# An antibody Fv against a Methylobacterium molybdopterin oxidoreductase

A phenylalanine, its aromatic ring presented on a β-strand, marked this site on a molybdopterin oxidoreductase from an unclassified Methylobacterium. Around it lay a short helix, neighboring strands and loops.

The target sequence, possibly one domain of the protein: MESIPKFLQGVFGYTGAGLDRSALLASTLIYTVPSTKRAQFVYLRAGNAGPELVCLSLVIAGKAARYLPIGAKAGMNVPLTIVEDLQPDTRVEIHISAPEGATGQVVVDVGLLEI

The starting Fv: VH: EVQLVESGGGLVQPGGSLRLSCAASGFTISNDFMNWVRQAPGKGLEWVGEIAAKEYYDTTHYAESVKGRFTISRDDSKNSLYLQMNSLKTEDTAVYYCARLHVGYDDDGGNDLGFDPWGQGTTVTVSS VL: DIVMTQTPLSLSVTPGQPASISCKSSQSLPNYDDRAPLNWVLQKPGQSPQRLIYEASYLVSGVPDRFSGSGSGTDFTLKISRVEAEDVGVYYCMQYNQLFTFGQGTKLEIK

Predicted structure:
Amino acid sequence: MESIPKFLQGVFGYTGAGLDRSALLASTLIYTVPSTKRAQFVYLRAGNAGPELVCLSLVIAGKAARYLPIGAKAGMNVPLTIVEDLQPDTRVEIHISAPEGATGQVVVDVGLLEI
Amino acid sequence: EVQLVESGGGLVQPGGSLRLSCAASGFTISNDFMNWVRQAPGKGLEWVGEIAAKEYYDTTHYAESVKGRFTISRDDSKNSLYLQMNSLKTEDTAVYYCARLHVGYDDDGGNDLGFDPWGQGTTVTVSS
Amino acid sequence: DIVMTQTPLSLSVTPGQPASISCKSSQSLPNYDDRAPLNWVLQKPGQSPQRLIYEASYLVSGVPDRFSGSGSGTDFTLKISRVEAEDVGVYYCMQYNQLFTFGQGTKLEIK
Repeated sequence: MESIPKFLQGVFGYTGAGLDRSALLASTLIYTVPSTKRAQFVYLRAGNAGPELVCLSLVIAGKAARYLPIGAKAGMNVPLTIVEDLQPDTRVEIHISAPEGATGQVVVDVGLLEI
Repeated sequence: EVQLVESGGGLVQPGGSLRLSCAASGFTISNDFMNWVRQAPGKGLEWVGEIAAKEYYDTTHYAESVKGRFTISRDDSKNSLYLQMNSLKTEDTAVYYCARLHVGYDDDGGNDLGFDPWGQGTTVTVSS
Repeated sequence: DIVMTQTPLSLSVTPGQPASISCKSSQSLPNYDDRAPLNWVLQKPGQSPQRLIYEASYLVSGVPDRFSGSGSGTDFTLKISRVEAEDVGVYYCMQYNQLFTFGQGTKLEIK
């Protein structure tokens, strides 16, 4: 009946394996849509405190759905203009890719609504 | 029965190195996120670091207090987790536990995350 | 990093009496309904830690219902309605919003 907000957020370190090789950003950013509900993305905000370009990826049900490139020392605020229902039991992950051997930190704040 | 058993603890001088092992049984260690947590004498628990499951390319994260000195690795053929500790300091003295990250969900959308199981711990003493 | 601060650090309770342990985070943890990314963990004397509560308020399977958790934002509470001898040990809160951070621990003793 009522929508319930859910958040995937924090500051996380990374080590890059190449811009074409993404890896899970952190175990605490994994989210599975409840079996009795659906979910919708509302926003994504991110900041790259590192010295090189990184790319965040929203991975939905094991498939990369959105790529979010963020320049060195830059941030992004993505107004999500496409709202797709995430079906029950859908696994959502946040991945990162960065140049081989690159290290740094990213700030992530992804908002969702469960409905 | 799922079990974790740590070994390799001992006495080491400041600046020295030590490698801890954690043998897993009852599950395939490469399918899970594995963690090290330590407890200094008379103190509380402190998370040390995590290595991701193989499907996530063994991505690691470390507490700031150990970053650059400690390295977590996994040997899938031995079903074992390792903690390589270099440039040891007296403040690294602790009991070291390995722990599996339990990842579960309830039907109402709760993220049931937490460490389960834990090993019994191995003691590291760093003193001159 | 998110710092977790527990009070009290030590607690002596007569068997059968209630106990309450507070945990405060340095940053607001995101919550919805009665949920937030917070565990309560018990380490009994001479044992490895064990999980009690996940999502701030949900009991891990097998944990007695005399334990309860609540809270939101920065303030979280673990309650034991009737302390028993088997409840002695050190209780930790742990946030899992941004990797993992434990509180300092609260030692529970029986008078």

All structures and outcomes described here were predicted by a model, and none was checked by experiment. Numbering runs sequentially along each chain rather than by an antibody scheme. Binder residues are labelled heavy or light, and unlabelled residues belong to the target. Each candidate was made from, and compared with, the incumbent, the best design up to that point.

## 1. Heavy F33L

Heavy F33L scored below the starting design. In CDR-H1, the phenylalanine had rested against L24, S27 and I30, a largely hydrophobic patch. The leucine variant could not be placed reliably on the target, suggesting that the patch needed the breadth of a ring.

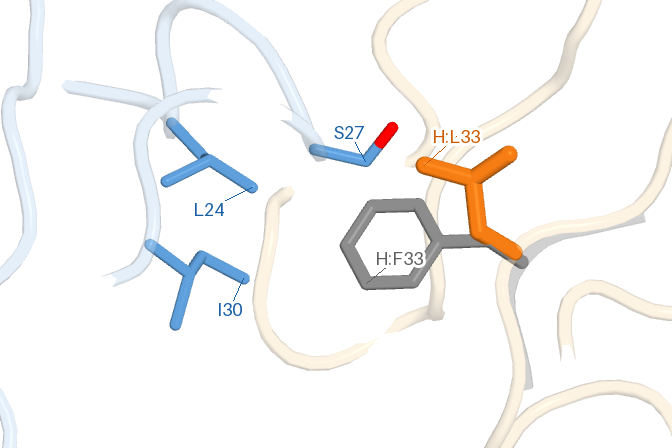
Heavy F33L is overlaid on the earlier pose, with the old side chain gray, the new one orange and target L24, S27 and I30 blue. Dashes in these pictures mark polar contacts in a single prediction; the text follows the consensus of the predictions, so the two can differ.

## 2. Heavy L101G

Heavy L101G was computed to be unfavorable. This CDR-H3 leucine had only grazed S27, yet glycine left the binding mode uncertain. So slight a contact hardly explained the result, although added loop flexibility may have contributed.

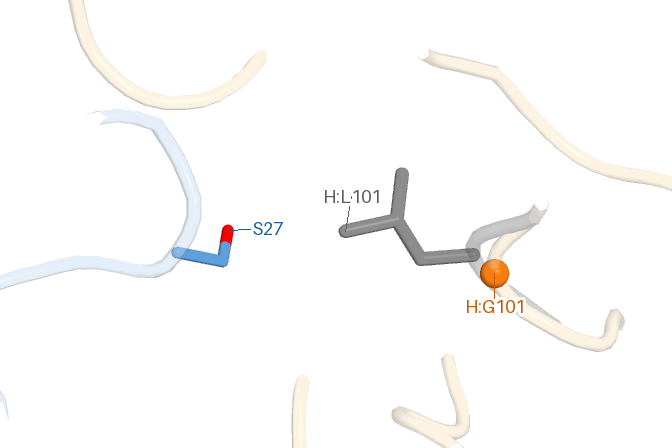
Heavy L101G is shown beside target S27.

## 3. Light L99E

Light L99E was predicted to bind worse. The leucine, in CDR-L3, had leaned on F12, the site's phenylalanine, while its backbone hydrogen-bonded to T28. No dependable pose emerged with glutamate, whose carboxylate was probably a poor partner for the nonpolar ring.

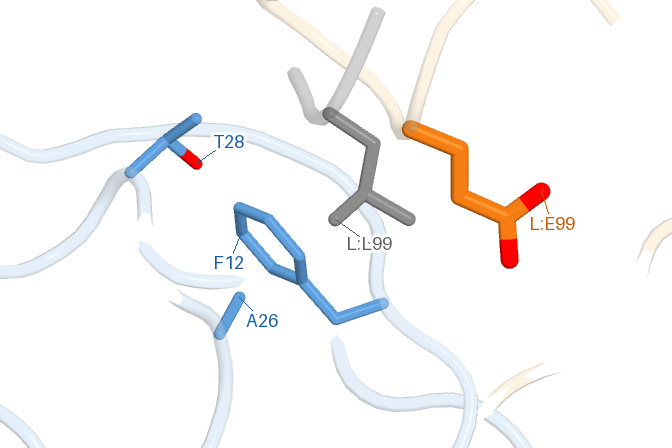
Light L99E appears with target F12, A26 and T28.

## 4. Light Q98M

Light Q98M scored below the incumbent. This CDR-L3 glutamine had lain against G10 and F12 and hydrogen-bonded to the backbone of V11. Methionine has similar reach but no amide to make that bond, which may explain why its complex was poorly defined.

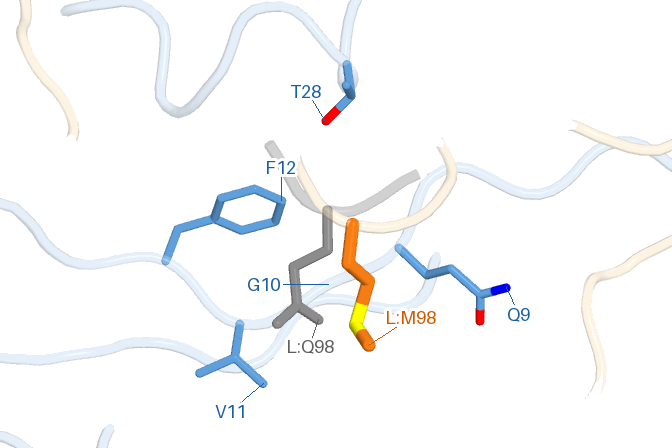
Light Q98M is drawn with target Q9, G10, V11, F12 and T28.

## 5. Heavy N111E

Predicted binding worsened with heavy N111E. The CDR-H3 asparagine had made only glancing contact with K6, I30 and Y31. Although glutamate could in principle pair with K6, the variant had no trustworthy pose, and the contacts left the cause open.

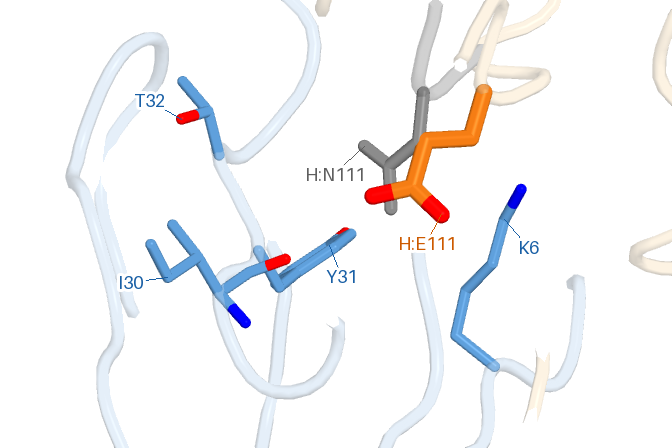
Heavy N111E is shown near target K6, I30, Y31 and T32.

## 6. Heavy Y56D

The substitution heavy Y56D was computed to be unfavorable. In CDR-H2, the tyrosine had packed against L24 and E93 and hydrogen-bonded to R91 and E93. With aspartate the placement became uncertain, plausibly because the ring was gone and a negative charge now lay near E93.

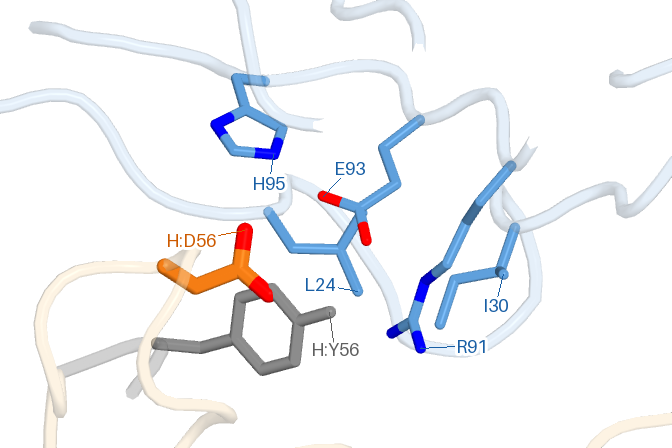
Heavy Y56D appears among target L24, I30, R91, E93 and H95.

## 7. Light L99S

Light L99S scored below the incumbent. Serine offered little surface to replace leucine against F12, and no convincing complex was obtained. Since serine is neutral, charge alone seemed unlikely to explain this position's sensitivity.

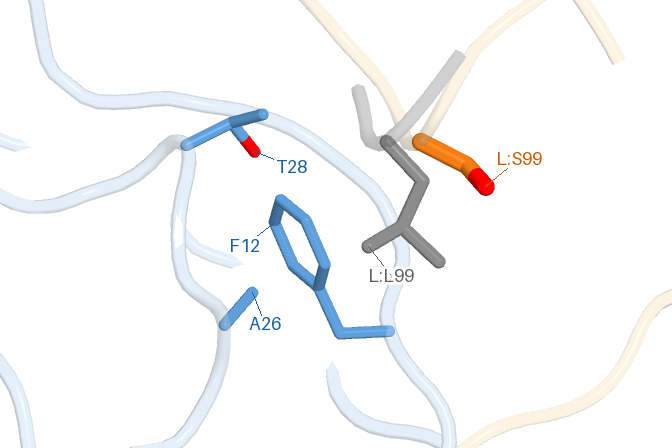
Light L99S is superimposed on the earlier pose beside target F12, A26 and T28.

## 8. Light L99K

With light L99K, the Fv was predicted to bind worse. Its position on the target was unresolved, and lysine's flexible, charge-tipped chain apparently could not stand in for leucine against F12. The starting design remained the incumbent.

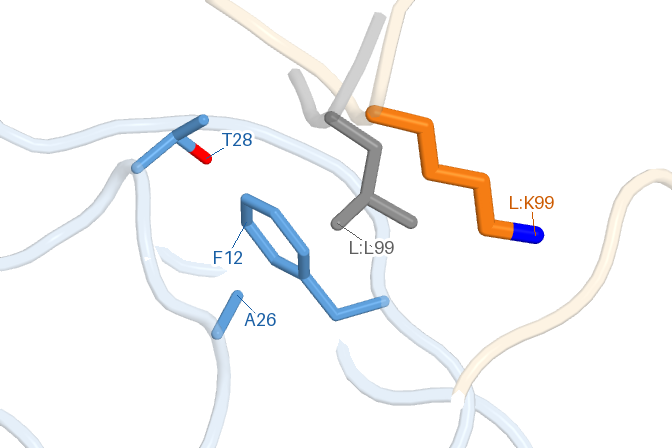
Light L99K is laid over the earlier pose with target F12, A26 and T28.

## 9. Light N97Q

Light N97Q scored far above the starting design and became the incumbent. The CDR-L3 asparagine had merely brushed Q9, F12 and T28. Glutamine packed against Q9, and its backbone hydrogen-bonded to T28. The extra methylene probably let the side chain reach the target strand and helped seat the loop.

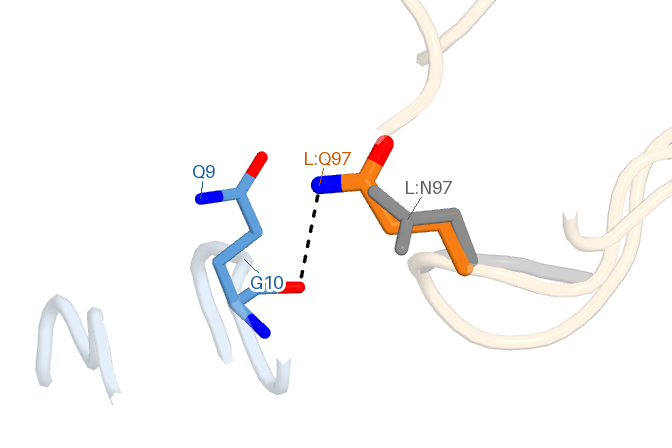
Light N97Q is shown with target Q9 and G10.

## 10. Light L99W

Light L99W was predicted to bind better and was carried forward alongside light N97Q. Tryptophan kept the contact with F12 and extended to A26, though the backbone bond to T28 was not seen in this model. Elsewhere, heavy L113 settled against T28, while heavy H61 lost its hydrogen bond to the L25 backbone. Taken with glutamate, serine and lysine, the result suggested a preference for broad nonpolar surface here.

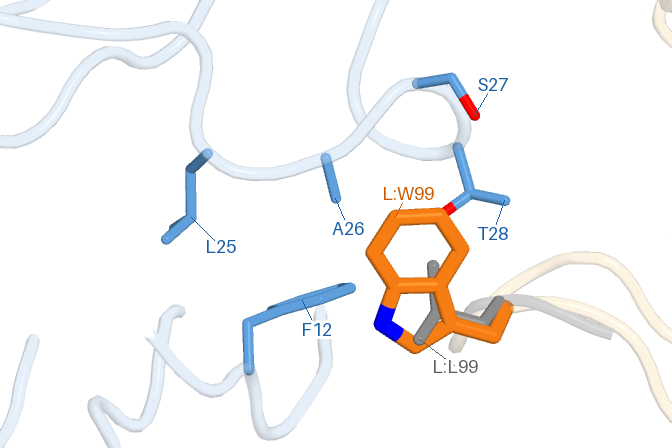
Light L99W is drawn beside target F12, L25, A26, S27 and T28.

## 11. Light Q98N

Light Q98N was computed to be strongly unfavorable. Asparagine preserved the hydrogen bond to the V11 backbone, but lay against F12 instead of G10 and V11. Heavy Y105 also lost a hydrogen bond to D89, and heavy L113 left T28. Together with the methionine result, this implied that both glutamine's length and its amide mattered.

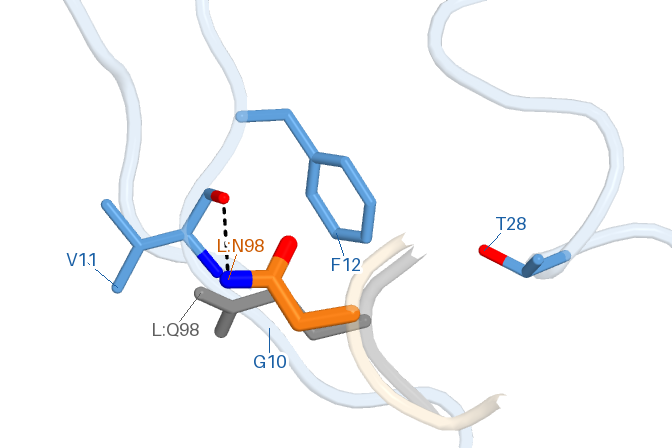
Light Q98N appears with target G10, V11, F12 and T28.

## 12. Light Y96F

Light Y96F scored far below the incumbent. Both rings only skimmed T28 from CDR-L3, so direct contact did not explain the drop. Elsewhere, heavy H61 regained its bond to the L25 backbone and light Y32 engaged K6, but CDR-H3 lost the hydrogen bonds from heavy Y105 to D89 and from the heavy D107 backbone to T36, along with the packing of heavy L113 on T28. The hydroxyl may have helped organize the loops.

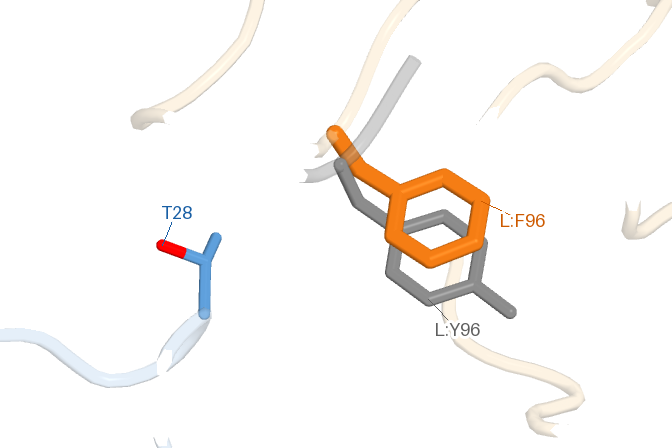
Light Y96F is shown next to target T28.

## 13. Heavy Y56A

Much worse binding was predicted for heavy Y56A. The incumbent's tyrosine had covered L24 and E93 and hydrogen-bonded to the latter, whereas alanine yielded no reliable arrangement. Because neutral alanine and acidic aspartate both fell short, loss of the tyrosine's contacts was the simplest shared explanation.

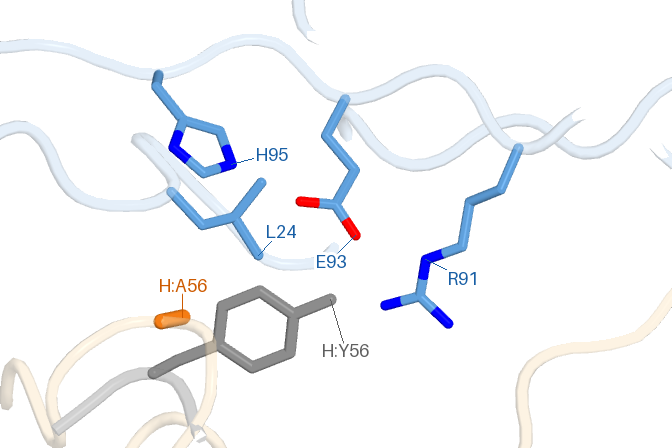
Heavy Y56A is drawn with target L24, R91, E93 and H95.

## 14. Heavy D108L

Heavy D108L scored about level with the incumbent and was not kept. The CDR-H3 aspartate had been at the fringe of P34, T36 and K37, and leucine just reached K37. Exchanging charge for hydrophobic bulk presumably mattered little because neither side chain was closely engaged.

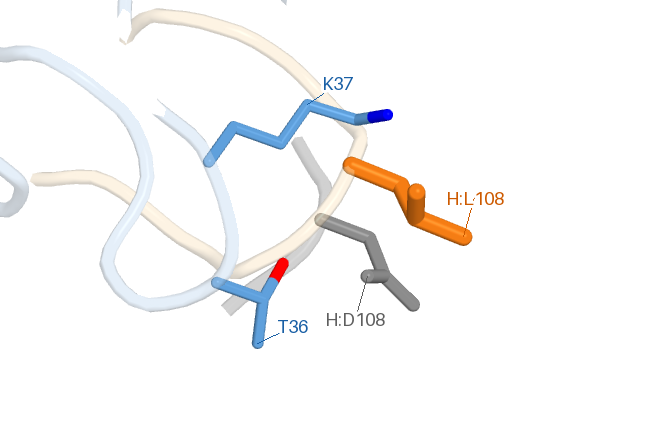
Heavy D108L appears near target T36 and K37.

## 15. Light W99R

Light W99R was computed to be highly unfavorable. Arginine still touched F12 and hydrogen-bonded to the backbones of G13 and L25, but it gave up A26 and the pose shifted. Heavy E55 gained a salt bridge with R91 and heavy Y56 met I30, while CDR-H3 bonds to D89 and T36 disappeared and light P30 left F7. The new polar contacts apparently could not compensate for the indole and the seating it supported.

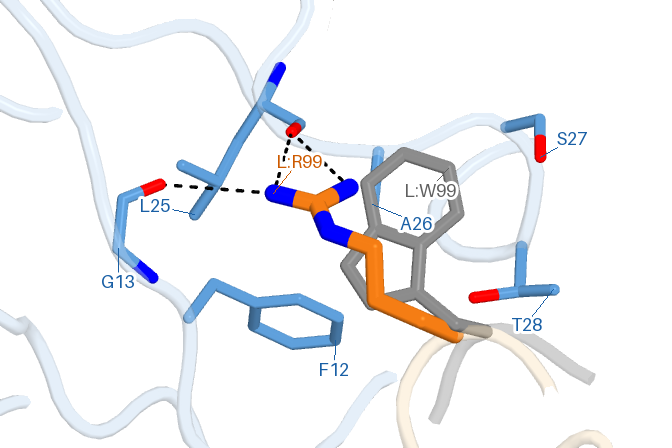
Light W99R is shown with target F12, G13, L25, A26, S27 and T28.

## 16. Heavy Y105H

Heavy Y105H scored above the incumbent and replaced it. The CDR-H3 tyrosine had rested on T32 and D89 and hydrogen-bonded to D89. Histidine retained that bond and the T32 contact, adding packing against P34 and a hydrogen bond to S35. Nearby, heavy V103 met I30, heavy D106 paired backbone to backbone with S35, and heavy N111 hydrogen-bonded to K6. The smaller ring, with its polar nitrogens, probably allowed the loop to lie closer.

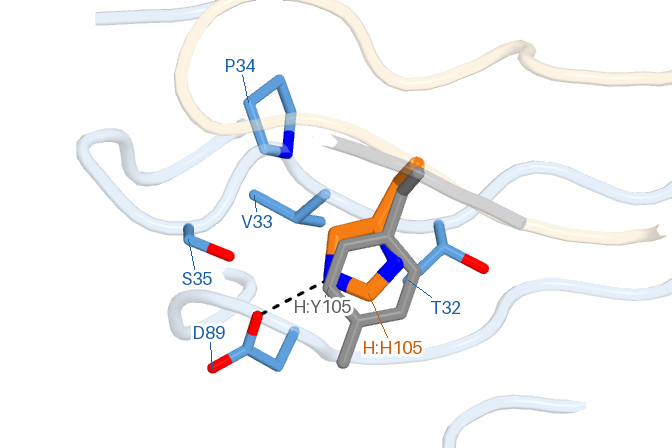
Heavy Y105H is drawn among target T32, V33, P34, S35 and D89.

## 17. Heavy L101G

On this incumbent, heavy L101G left predicted binding essentially unchanged and was not adopted. Leucine had again grazed S27, and glycine made no persistent target contact. The same substitution had been unfavorable in the starting design, so a better-anchored interface may have depended less on this leucine.

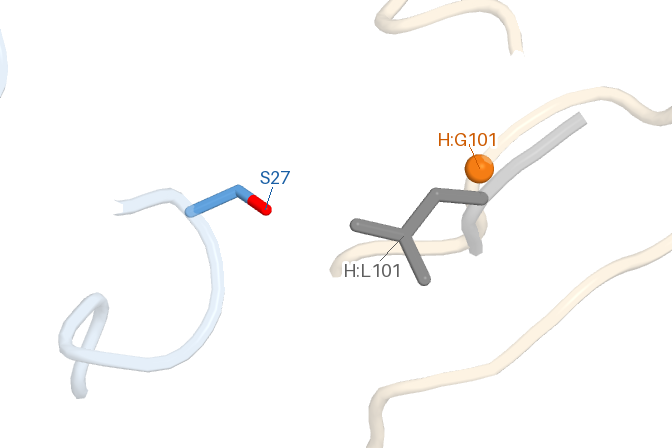
Heavy L101G appears alongside target S27.

## What the target wants from a binder

The best design was candidate 16, light N97Q + light L99W + heavy Y105H. It scored far above the start, and its interface was modelled with confidence.

Its sequences: VH: EVQLVESGGGLVQPGGSLRLSCAASGFTISNDFMNWVRQAPGKGLEWVGEIAAKEYYDTTHYAESVKGRFTISRDDSKNSLYLQMNSLKTEDTAVYYCARLHVGHDDDGGNDLGFDPWGQGTTVTVSS VL: DIVMTQTPLSLSVTPGQPASISCKSSQSLPNYDDRAPLNWVLQKPGQSPQRLIYEASYLVSGVPDRFSGSGSGTDFTLKISRVEAEDVGVYYCMQYQQWFTFGQGTKLEIK

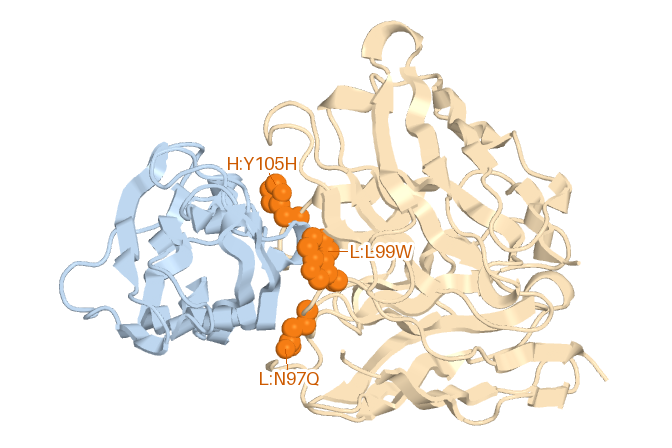
The whole final complex is shown with the target pale blue, the binder pale orange and the side chains that differ from the start as orange spheres.

In CDR-L3, the predictions favored glutamine at light 97 to reach Q9, glutamine at light 98 to bond with the V11 backbone, and a large nonpolar side chain at light 99, where tryptophan spanned F12 and A26. On the heavy chain, they favored phenylalanine at heavy 33 over L24 and I30, tyrosine at heavy 56 against L24 and E93, and a compact polar ring at heavy 105 between S35 and D89.

The predictions argued against charged or small polar residues at light 99, shortening light Q98 or removing its amide, and giving up the rings at heavy 33 and 56. Marginal contact did not guarantee freedom to substitute: heavy 108 accepted leucine, but light Y96F and heavy N111E were unfavorable, and tolerance of glycine at heavy 101 depended on the rest of the design.